The target was a chitinase, possibly a single domain of it, from the spider mite Tetranychus urticae. Its site combined helices, loops and a short stretch of strand, with exposed hydrophobic side chains among charged ones.

Target sequence: MNRKIGYDFNTFLNFLNHHAIIRHLDQIHVMAFHLRTNWTGFADIHSPLYPRSFDTFDEMTLNVRDGLKMWVDAGAPKNKLIVGVPFFGKSFTLKNPKKNTQKSPITQPGLGVAGNYSHEPGFLTYYEVYKLINFLSVHSGKWTRKWDAQGKAPYAFHKDQWVGYEDDESLAAKMEFIKNEGYGGAMIWSIG

Starting nanobody (VHH), numbered sequentially like the target: QVQLQESGGGLVQAGGSLRLSCAASGRTDGIVLTGWFRQAPGKEREFVAAITRDGRDIKYVDSVKGRFTISRDNSKNTVYLEMNSLKPEDTAVYYCGAIVSTPGRSLSFKRERYWGQGTQVTVSS

In silico complex, binder last:
């Protein structure tokens, strides 16, 4: 009986108009990342494609699939939805280096050591992660890469440092998802 | 903005069954997730079961798997918890919880959590 879409509908319409003006197209750019942060107290990837069996009640819909579905359920046409893909990693400092899987405790505030290029704790550019995994592992110690089969994204750790990121495998999975679901495309988000 | 009302609690003998209902009213079109939690006296509230708006994803705590079933009826904006083979340790106040998610200004999602008032389930031996 009650309110169908009062404030939420007007907020949605204003959002669509704002993005149409900026791009002069009827596109909605959905930033489906930063879905996990140091505020959780645990290390995890921040842009999982699908839900994982270990996701909590608060986390069950915090993934790319469900983030896009929320817009569809609110009335957005799929072909106007542009999926934001993060070209950066979020990093953490583990409380115990020997507990280094997903959902392992982090310190307080638990941000990872700043990278030499980005200089921001808790953040690494795509390039910085690539170098750590492929080149610095050879020269400064081995990073161990793991794959989240449910969330379709990698993470890596070395000593007390942990990073969730994107690589060719996770990007391919997201592009396949975008194609199969009929979304309008992808947009790469980086810090510059 | 969203109101949740639980019903169906009561006293039942061990081995018995109850069906809890959580009726949502108000601005329900933003609900993306509904779940059941329970709190026994002197204990922390614990997760029991959850179901997404479209029914595609369902989750249970291990202690109730095979005995409890969560389901939804979208025509009534109601989520159910069928509780079978009840045990004394299932005795608790059962709360319905919902997550509302709406588009945010910065392409983020505003998420709000709503709770019902709870319904008592008592399982006698």
């Amino acid at each position: 009986m009650n309110r169908k879409i009062g404030y939420d509908f007007n907020t949605f319409l204003n959002f669509l108009n704002h993005h149409a003006i900026i791009r002069h197209l009827d596109q909605i750019h959905v930033m489906a990342f930063h879905l996990r942060t140091n505020w959780t107290g645990f290390a995890d990837i921040h842009s999982p494609l699908y839900p994982r069996s270990f996701d909590t009640f608060d986390e069950m819909t915090l993934n790319v699939r469900d983030g896009l579905k929320m817009w569809v359920d609110a009335g957005a046409p799929k072909n106007k939805l542009i999926v934001g893909v993060p070209f950066f990693g979020k990093s953490f400092t583990l409380k115990n280096p020997k507990k280094n899987t997903q959902k392992s405790p982090i310190t307080q505030p638990g941000l990872g050591v700043a990278g030499n290029y980005s200089h921001e704790p808790g953040f690494l550019t795509y390039y910085e992660v690539y170098k750590l995994i492929n080149f610095l592992s050879v020269h400064s110690g081995k990073w161990t890469r793991k794959w989240d089969a449910q969330g379709k994204a990698p993470y890596a750790f070395h000593k007390d440092q942990w990073v969730g990121y994107e690589d060719d495998e996770s990007l391919a999975a997201k592009m396949e998802f975008i194609k199969n679901e009929g979304y309008g495309g992808a947009m790469i988000w980086s810090i510059g | 903005q969203v109101q949740l009302q639980e019903s169906g609690g009561g006293l039942v003998q061990a081995g018995g069954s109850l069906r809890l209902s959580c009726a949502a009213s108000g601005r329900t079109d933003g609900i993306v997730l509904t779940g059941w939690f329970r709190q026994a006296p002197g204990k922390e509230r614990e997760f029991v079961a959850a179901i997404t708006r479209d029914g595609r994803d369902i989750k249970y705590v291990d202690s109730v798997k095979g005995r409890f079933t969560i389901s939804r009826d979208n025509s009534k904006n109601t989520v159910y918890l069928e509780m079978n083979s009840l045990k004394p340790e299932d005795t608790a106040v059962y709360y319905c919880g919902a997550i509302v998610s709406t588009p945010g200004r910065s392409l983020s999602f505003k998420r709000e959590r709503y709770w019902g008032q709870g319904t008592q389930v008592t399982v006698s031996s």

The structures and outcomes here were computed, so experiments might show different effects on binding.

At the start, target Phe57 lay against the binder's Leu33, Phe37, Phe47, Ala50 and Ile99, while CDR3 covered target Met70 and Trp71. Binder Asp54, Asp57 and Arg113 formed salt bridges with target Lys69, Arg65 and Asp58, respectively. Each step was made on, and compared with, the best design so far: the current lead.

## Step 1: T52Q and P103D

T52Q in CDR2 with P103D in CDR3 was far inferior by the score. Gln52 gained a hydrogen bond to target Asp66, but Asp103 left the target's Met70 and Trp71, where proline had packed, and lay against its Asp8. The pose shifted. A carboxylate probably suited that hydrophobic patch poorly, though either replacement could have contributed.

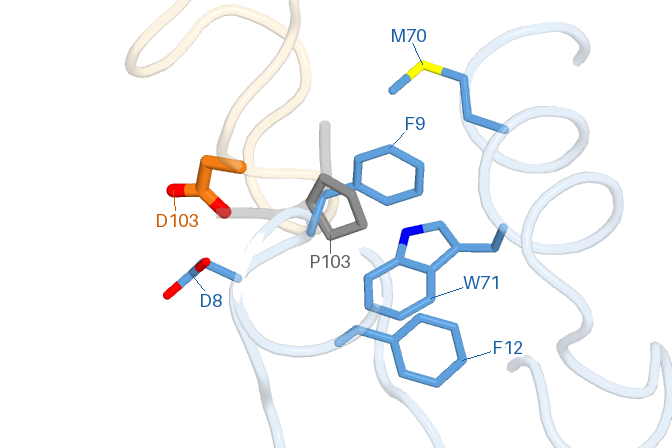
P103D with target Asp8, Met70 and Trp71; close-ups show old side chains in gray, new ones in orange and target residues in blue. These views use one predicted model apiece and draw its polar contacts as dashes; the text follows the consensus of the predictions, so the two can differ.

## Step 2: D29K, S106G and R111K

D29K (CDR1), S106G and R111K (both CDR3) were predicted to impair binding greatly. Neither Lys29 nor Gly106 made lasting contact. Lys111 retained arginine's contacts with target Thr61 and Leu62 but lost its hydrogen bond to the Asp58 backbone. The binder also moved, taking Pro103 off target Trp71, so the cause remained unclear.

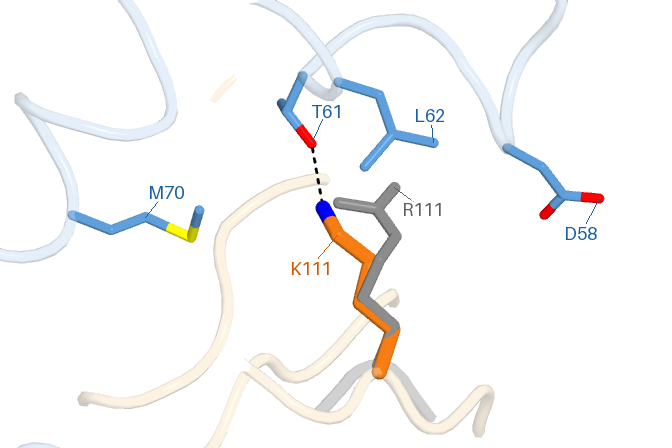
R111K with target Asp58, Thr61 and Leu62.

## Step 3: D57V, I99Y and R113N

Combining D57V (CDR2) with I99Y and R113N (CDR3) gave a much poorer predicted binder. It could not be placed reliably on the target. Valine and asparagine removed the charges that had paired with target Arg65 and Asp58, a plausible cost, while tyrosine added bulk beside target Phe57.

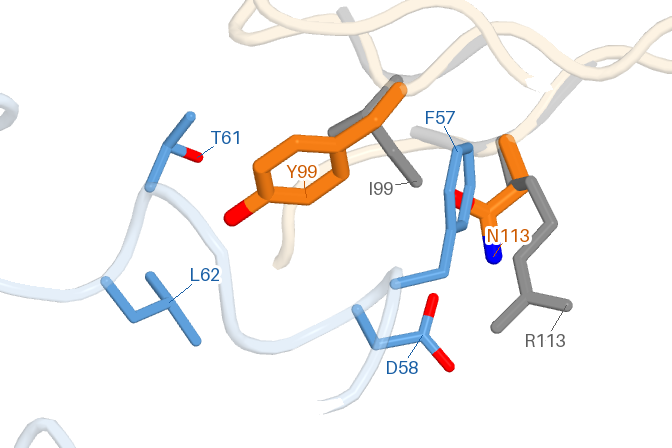
R113N and I99Y overlaid on the earlier pose, with target Phe57 and Asp58.

## Step 4: L33Y and K59T

The calculation strongly disfavored L33Y in CDR1 with K59T in CDR2. No dependable binding geometry emerged. Leu33 had fitted against target Phe57 and Met60, where tyrosine may have been too large. Threonine was probably too short to reproduce Lys59's hydrogen bonds to the target backbone at Ser53 and Asp55.

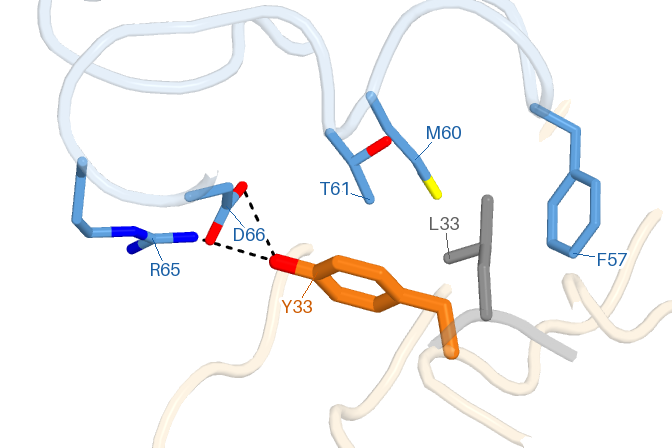
L33Y with target Phe57, Met60 and Thr61.

## Step 5: G104I and L107G

Two CDR3 replacements, G104I and L107G, were predicted to improve binding. Ile104 brushed target Trp71, where glycine had made no steady contact. Leu107 had only grazed target His29 and Met31, whereas Gly107 formed a backbone-to-backbone hydrogen bond with Met31. Losing the side chain may have let the loop approach more closely. The pair became the current lead.

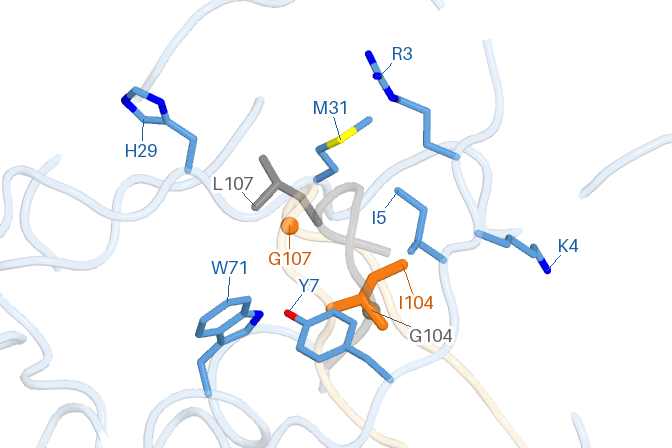
L107G and G104I with target His29, Met31 and Trp71.

## Step 6: V32I and R113K

V32I in CDR1 with R113K in CDR3 was about level by the score. Ile32 added target Thr61 to valine's contact with Met70, and Lys113 kept the salt bridge to target Asp58 while reaching Phe57. These conservative replacements brought no net gain and were not kept.

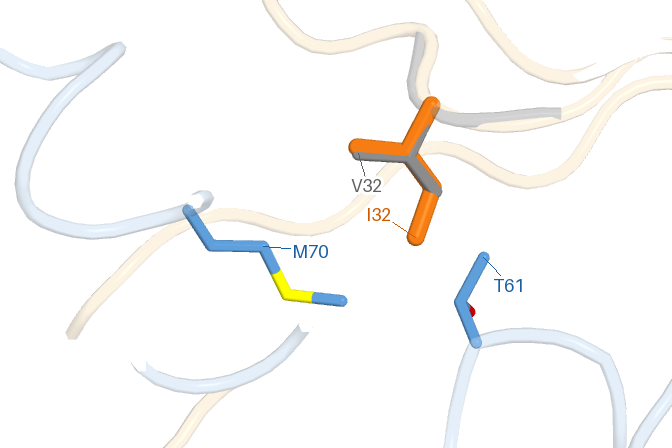
V32I with target Thr61 and Met70, the old binder overlaid on the new pose.

## Step 7: L33Q and R111L

Predicted binding hardly changed with L33Q and R111L. Gln33 preserved leucine's packing and added hydrogen bonds to target Thr61 and the Phe57 backbone. Leu111 still touched target Leu62 but lost arginine's hydrogen bonds, and binder Asp54 lost its salt bridge. Gains and losses may have cancelled, and the current lead stayed.

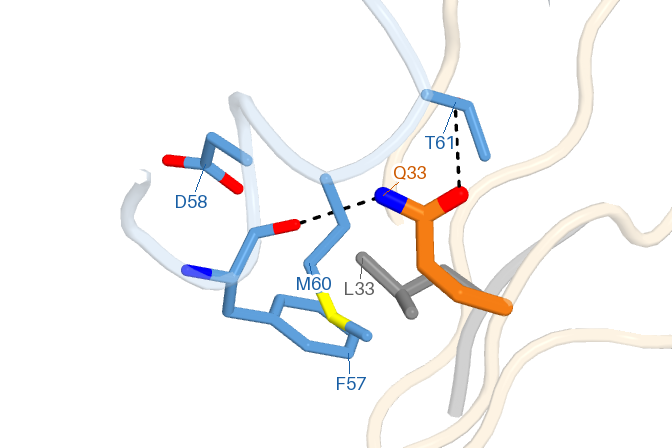
L33Q with target Phe57, Met60 and Thr61.

## Step 8: S101A and R113K

The calculation was essentially indifferent to S101A and R113K, both in CDR3. Ala101 settled against target Met70, which serine had only skimmed. Despite a shifted pose, Lys113 again paired with target Asp58, suggesting that either positive side chain could serve. Neither replacement was retained.

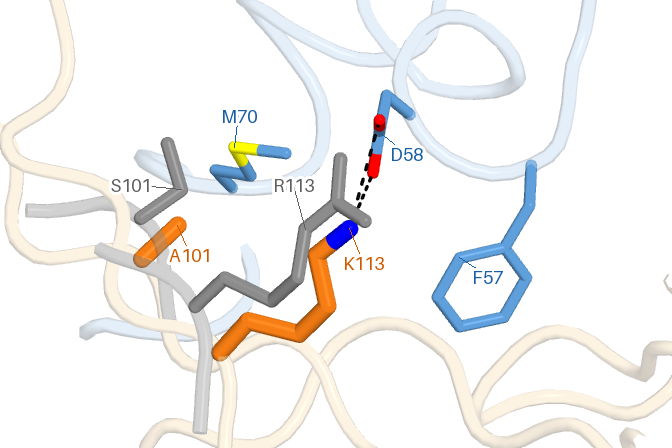
R113K and S101A with target Phe57, Asp58 and Met70.

## Step 9: D57Y and F109Y

D57Y (CDR2) plus F109Y (CDR3) made a far poorer predicted binder. Tyr109 kept phenylalanine's packing on target Gly67, Met70 and Trp71 and added a hydrogen bond to the Gly67 backbone. Tyr57, however, traded the salt bridge with target Arg65 for contact with Pro51 and Met60. The pose moved and binder Asp54's bridge broke too, so lost charge pairing was a likely cause.

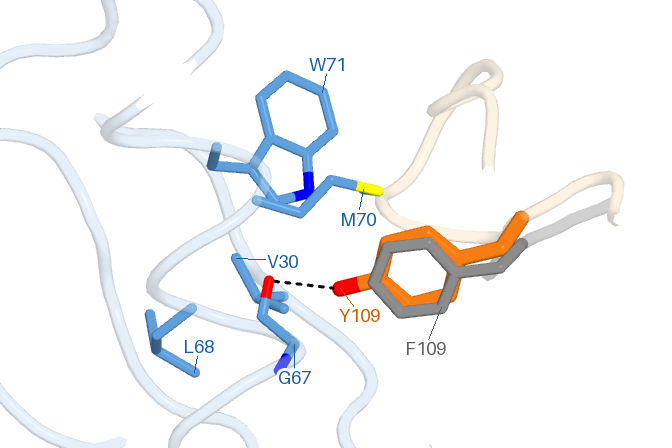
F109Y with target Gly67, Met70 and Trp71.

## Step 10: R53Y and R113Y

R53Y (CDR2) and R113Y (CDR3) left the score about where it was. Arg53 had scarcely reached target Asp73, and Tyr53 had no stable partner. Tyr113 exchanged the salt bridge to target Asp58 for a hydrogen bond and packing, so a charge here appeared dispensable in this setting. The current lead stood.

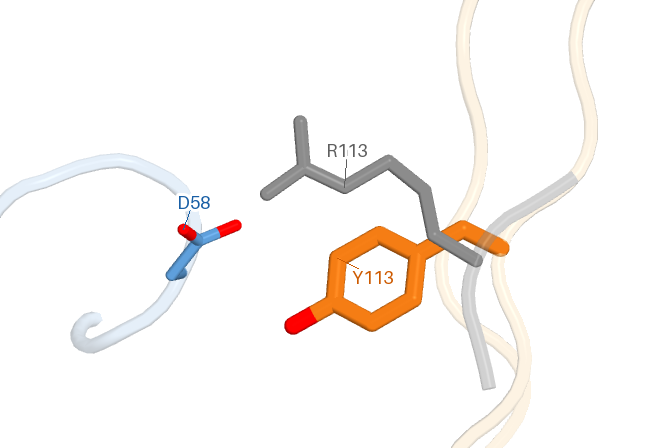
R113Y with target Asp58.

## Step 11: D29L and T52R

D29L with T52R was neither favored nor disfavored by the calculation. Leu29 only grazed target Ile5. Unlike the marginally engaged threonine, Arg52 formed a salt bridge with target Asp66, but it also approached the like-charged Arg65, and binder Asp54 lost its bridge to Lys69. One charge pair seemingly displaced another, and the variant was dropped.

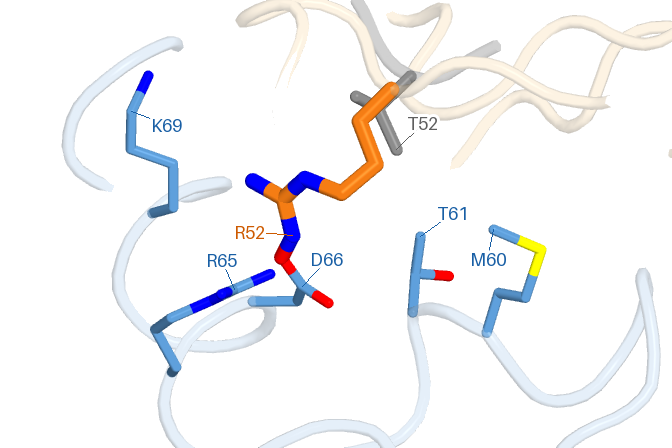
T52R with target Arg65, Asp66 and Lys69.

## Step 12: T34I, I99Y and K110T

T34I in CDR1, with I99Y and K110T in CDR3, was superior by the score. Position 34 remained at the fringe of target Phe57, and position 110 stayed out of contact. Tyr99 kept isoleucine's packing on target Phe57 while also packing against and hydrogen-bonding to Asp58. Its ring and hydroxyl suited these neighbors, making it the likeliest contributor, although step 3 showed it was no guarantee.

As the pose adjusted, binder Pro103 gained target Met70 and Ala74, while binder Phe109 left Gly67 and Trp71. All three replacements entered the current lead.

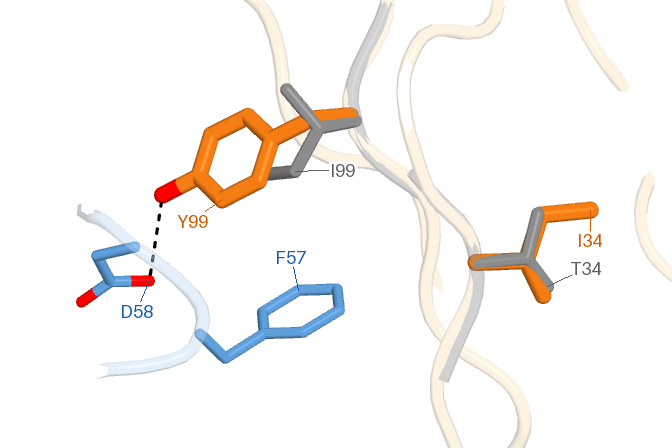
I99Y and T34I with target Phe57 and Asp58.

## Step 13: R105E, S108T and R113Y

The CDR3 trio R105E, S108T and R113Y was predicted to impair binding severely. The complex was too uncertain to interpret. Arg105 had lacked a steady partner, Ser108 had barely reached target Trp71, and Tyr113 had been tolerated in step 10, so the earlier contacts offered no clear explanation.

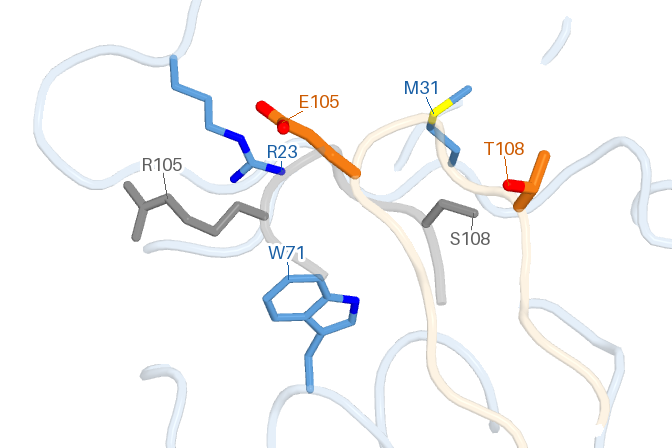
R105E and S108T overlaid on the earlier pose, with target Arg23, Met31 and Trp71.

## Step 14: A50Y and G97A

A50Y (CDR2) with G97A (CDR3) proved much inferior by the score. Tyr50 touched target Phe57 and Met60 as alanine had, and position 97 remained peripheral. But the pose shifted: binder Phe47 lost target Phe57, Lys59 lost target Met60, and Tyr99 lost its hydrogen bond. The added bulk probably crowded an already filled pocket.

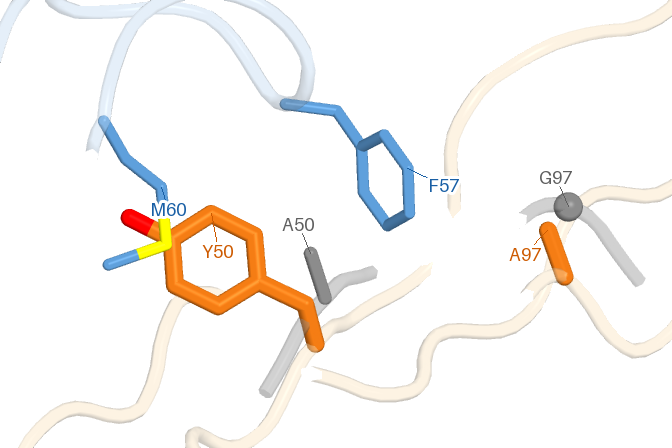
A50Y and G97A with target Phe57 and Met60.

## Step 15: L33N, Y99I and P103L

The calculation disfavored L33N, Y99I and P103L together. Asn33 hydrogen-bonded to the target's Phe57 backbone but lost Met60, and Ile99 gave up target Asp58. Leu103 kept target Trp71 but exchanged Met70 and Ala74 for His18. In the altered pose, CDR3 found hydrogen bonds to target Asn10 and Thr11, which apparently did not offset these losses or that of the Gly107 bond to target Met31.

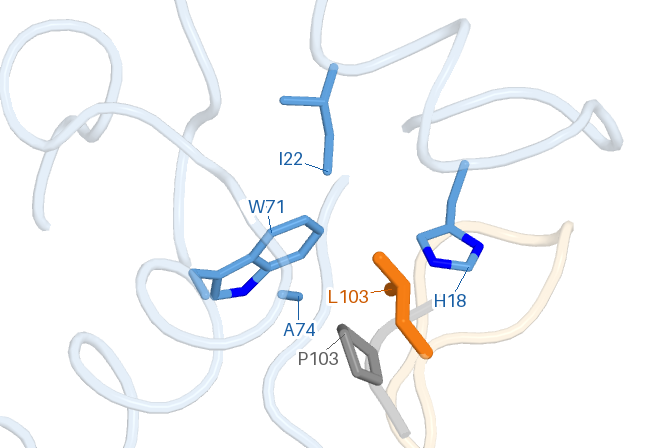
P103L with target His18, Trp71 and Ala74, the old binder overlaid on the new pose.

## Step 16: P103L, R105H and R111L

With P103L, R105H and R111L, all in CDR3, the nanobody was a much poorer predicted binder. No trustworthy pose resulted. Proline's rigid ring may have helped shape the loop over target Met70 and Trp71. Leucine also could not supply Arg111's hydrogen bonds, this time without Gln33 as possible compensation. His105's role was unclear.

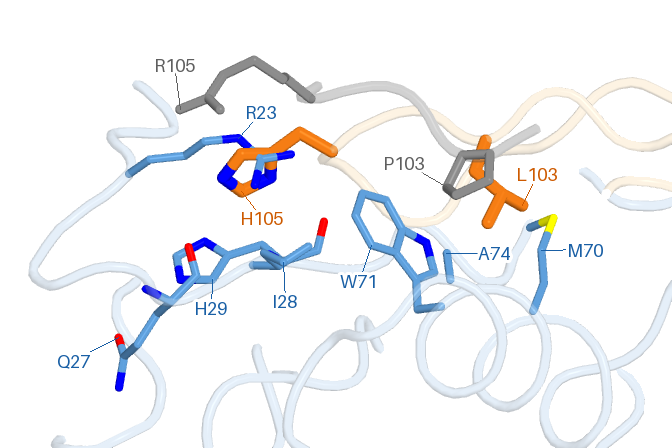
P103L and R105H overlaid on the earlier pose, with target Arg23, Met70, Trp71 and Ala74.

## Step 17: S108L and F109H

S108L and F109H in CDR3 were inferior by the score. Leu108 gained packing on target Met31, but His109 retained only Met70 of phenylalanine's target partners, losing Leu35 and Leu62. The smaller, more polar ring probably filled this hydrophobic spot less well.

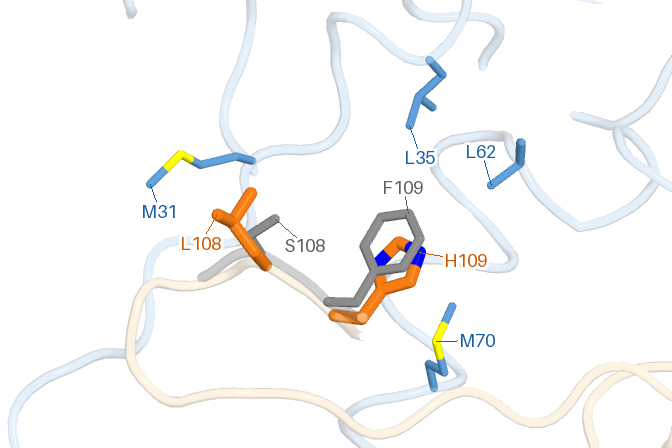
F109H and S108L with target Met31, Leu35, Leu62 and Met70.

## Step 18: K59R and Y99I

K59R with Y99I was predicted to impair binding. Arg59 hydrogen-bonded to the target backbone at Arg52 instead of Ser53 and Asp55, while Ile99 again lost target Asp58. The pose shifted, and binder Pro103 left target Ala74. This fitted a useful role for Tyr99 without isolating it.

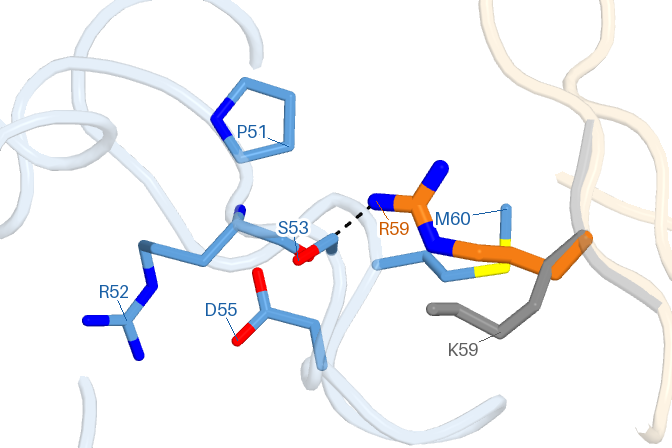
K59R with target Arg52, Ser53, Asp55 and Met60, the old binder overlaid on the new pose.

## What the predictions favored

The best design came from step 12 and carried T34I, I99Y, G104I, L107G and K110T. It was far superior to the start by the score, with a confidently modelled interface.

Final sequence: QVQLQESGGGLVQAGGSLRLSCAASGRTDGIVLIGWFRQAPGKEREFVAAITRDGRDIKYVDSVKGRFTISRDNSKNTVYLEMNSLKPEDTAVYYCGAYVSTPIRSGSFTRERYWGQGTQVTVSS

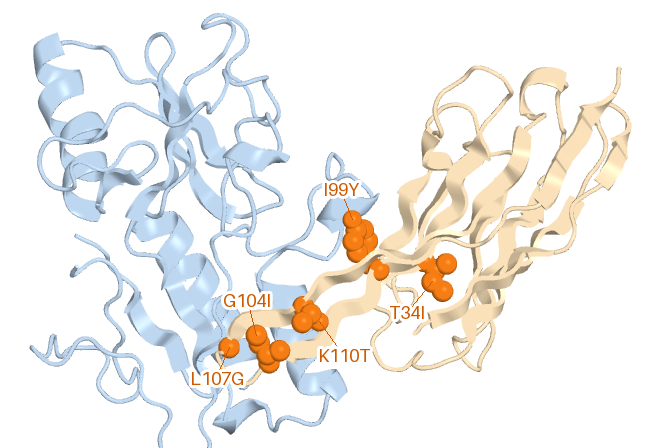
The final complex, with the target pale blue, the binder pale orange and side chains that differ from the start as orange spheres.

Because replacements always came in groups, individual preferences were inferences. The predictions favored a snug pocket around target Phe57 and Met60, built from binder Leu33, Phe37, Phe47 and a small Ala50, with Tyr99 also reaching target Asp58. In CDR3, they favored Pro103 against target Met70, Trp71 and Ala74, hydrophobic Phe109 against Leu35, Leu62 and Met70, and Gly107 for backbone pairing with Met31.

Around that core, the favored binder had acidic Asp54 and Asp57 facing target Lys69 and Arg65, Lys59 reaching the target backbone, and Arg111 bonding to target Asp58 and Thr61. Position 113 accepted arginine, lysine or, in one setting, tyrosine opposite target Asp58. The predictions argued against tyrosine at binder position 33 or 50, replacing Pro103, neutralizing Asp57, and adding polar contacts at the expense of established packing.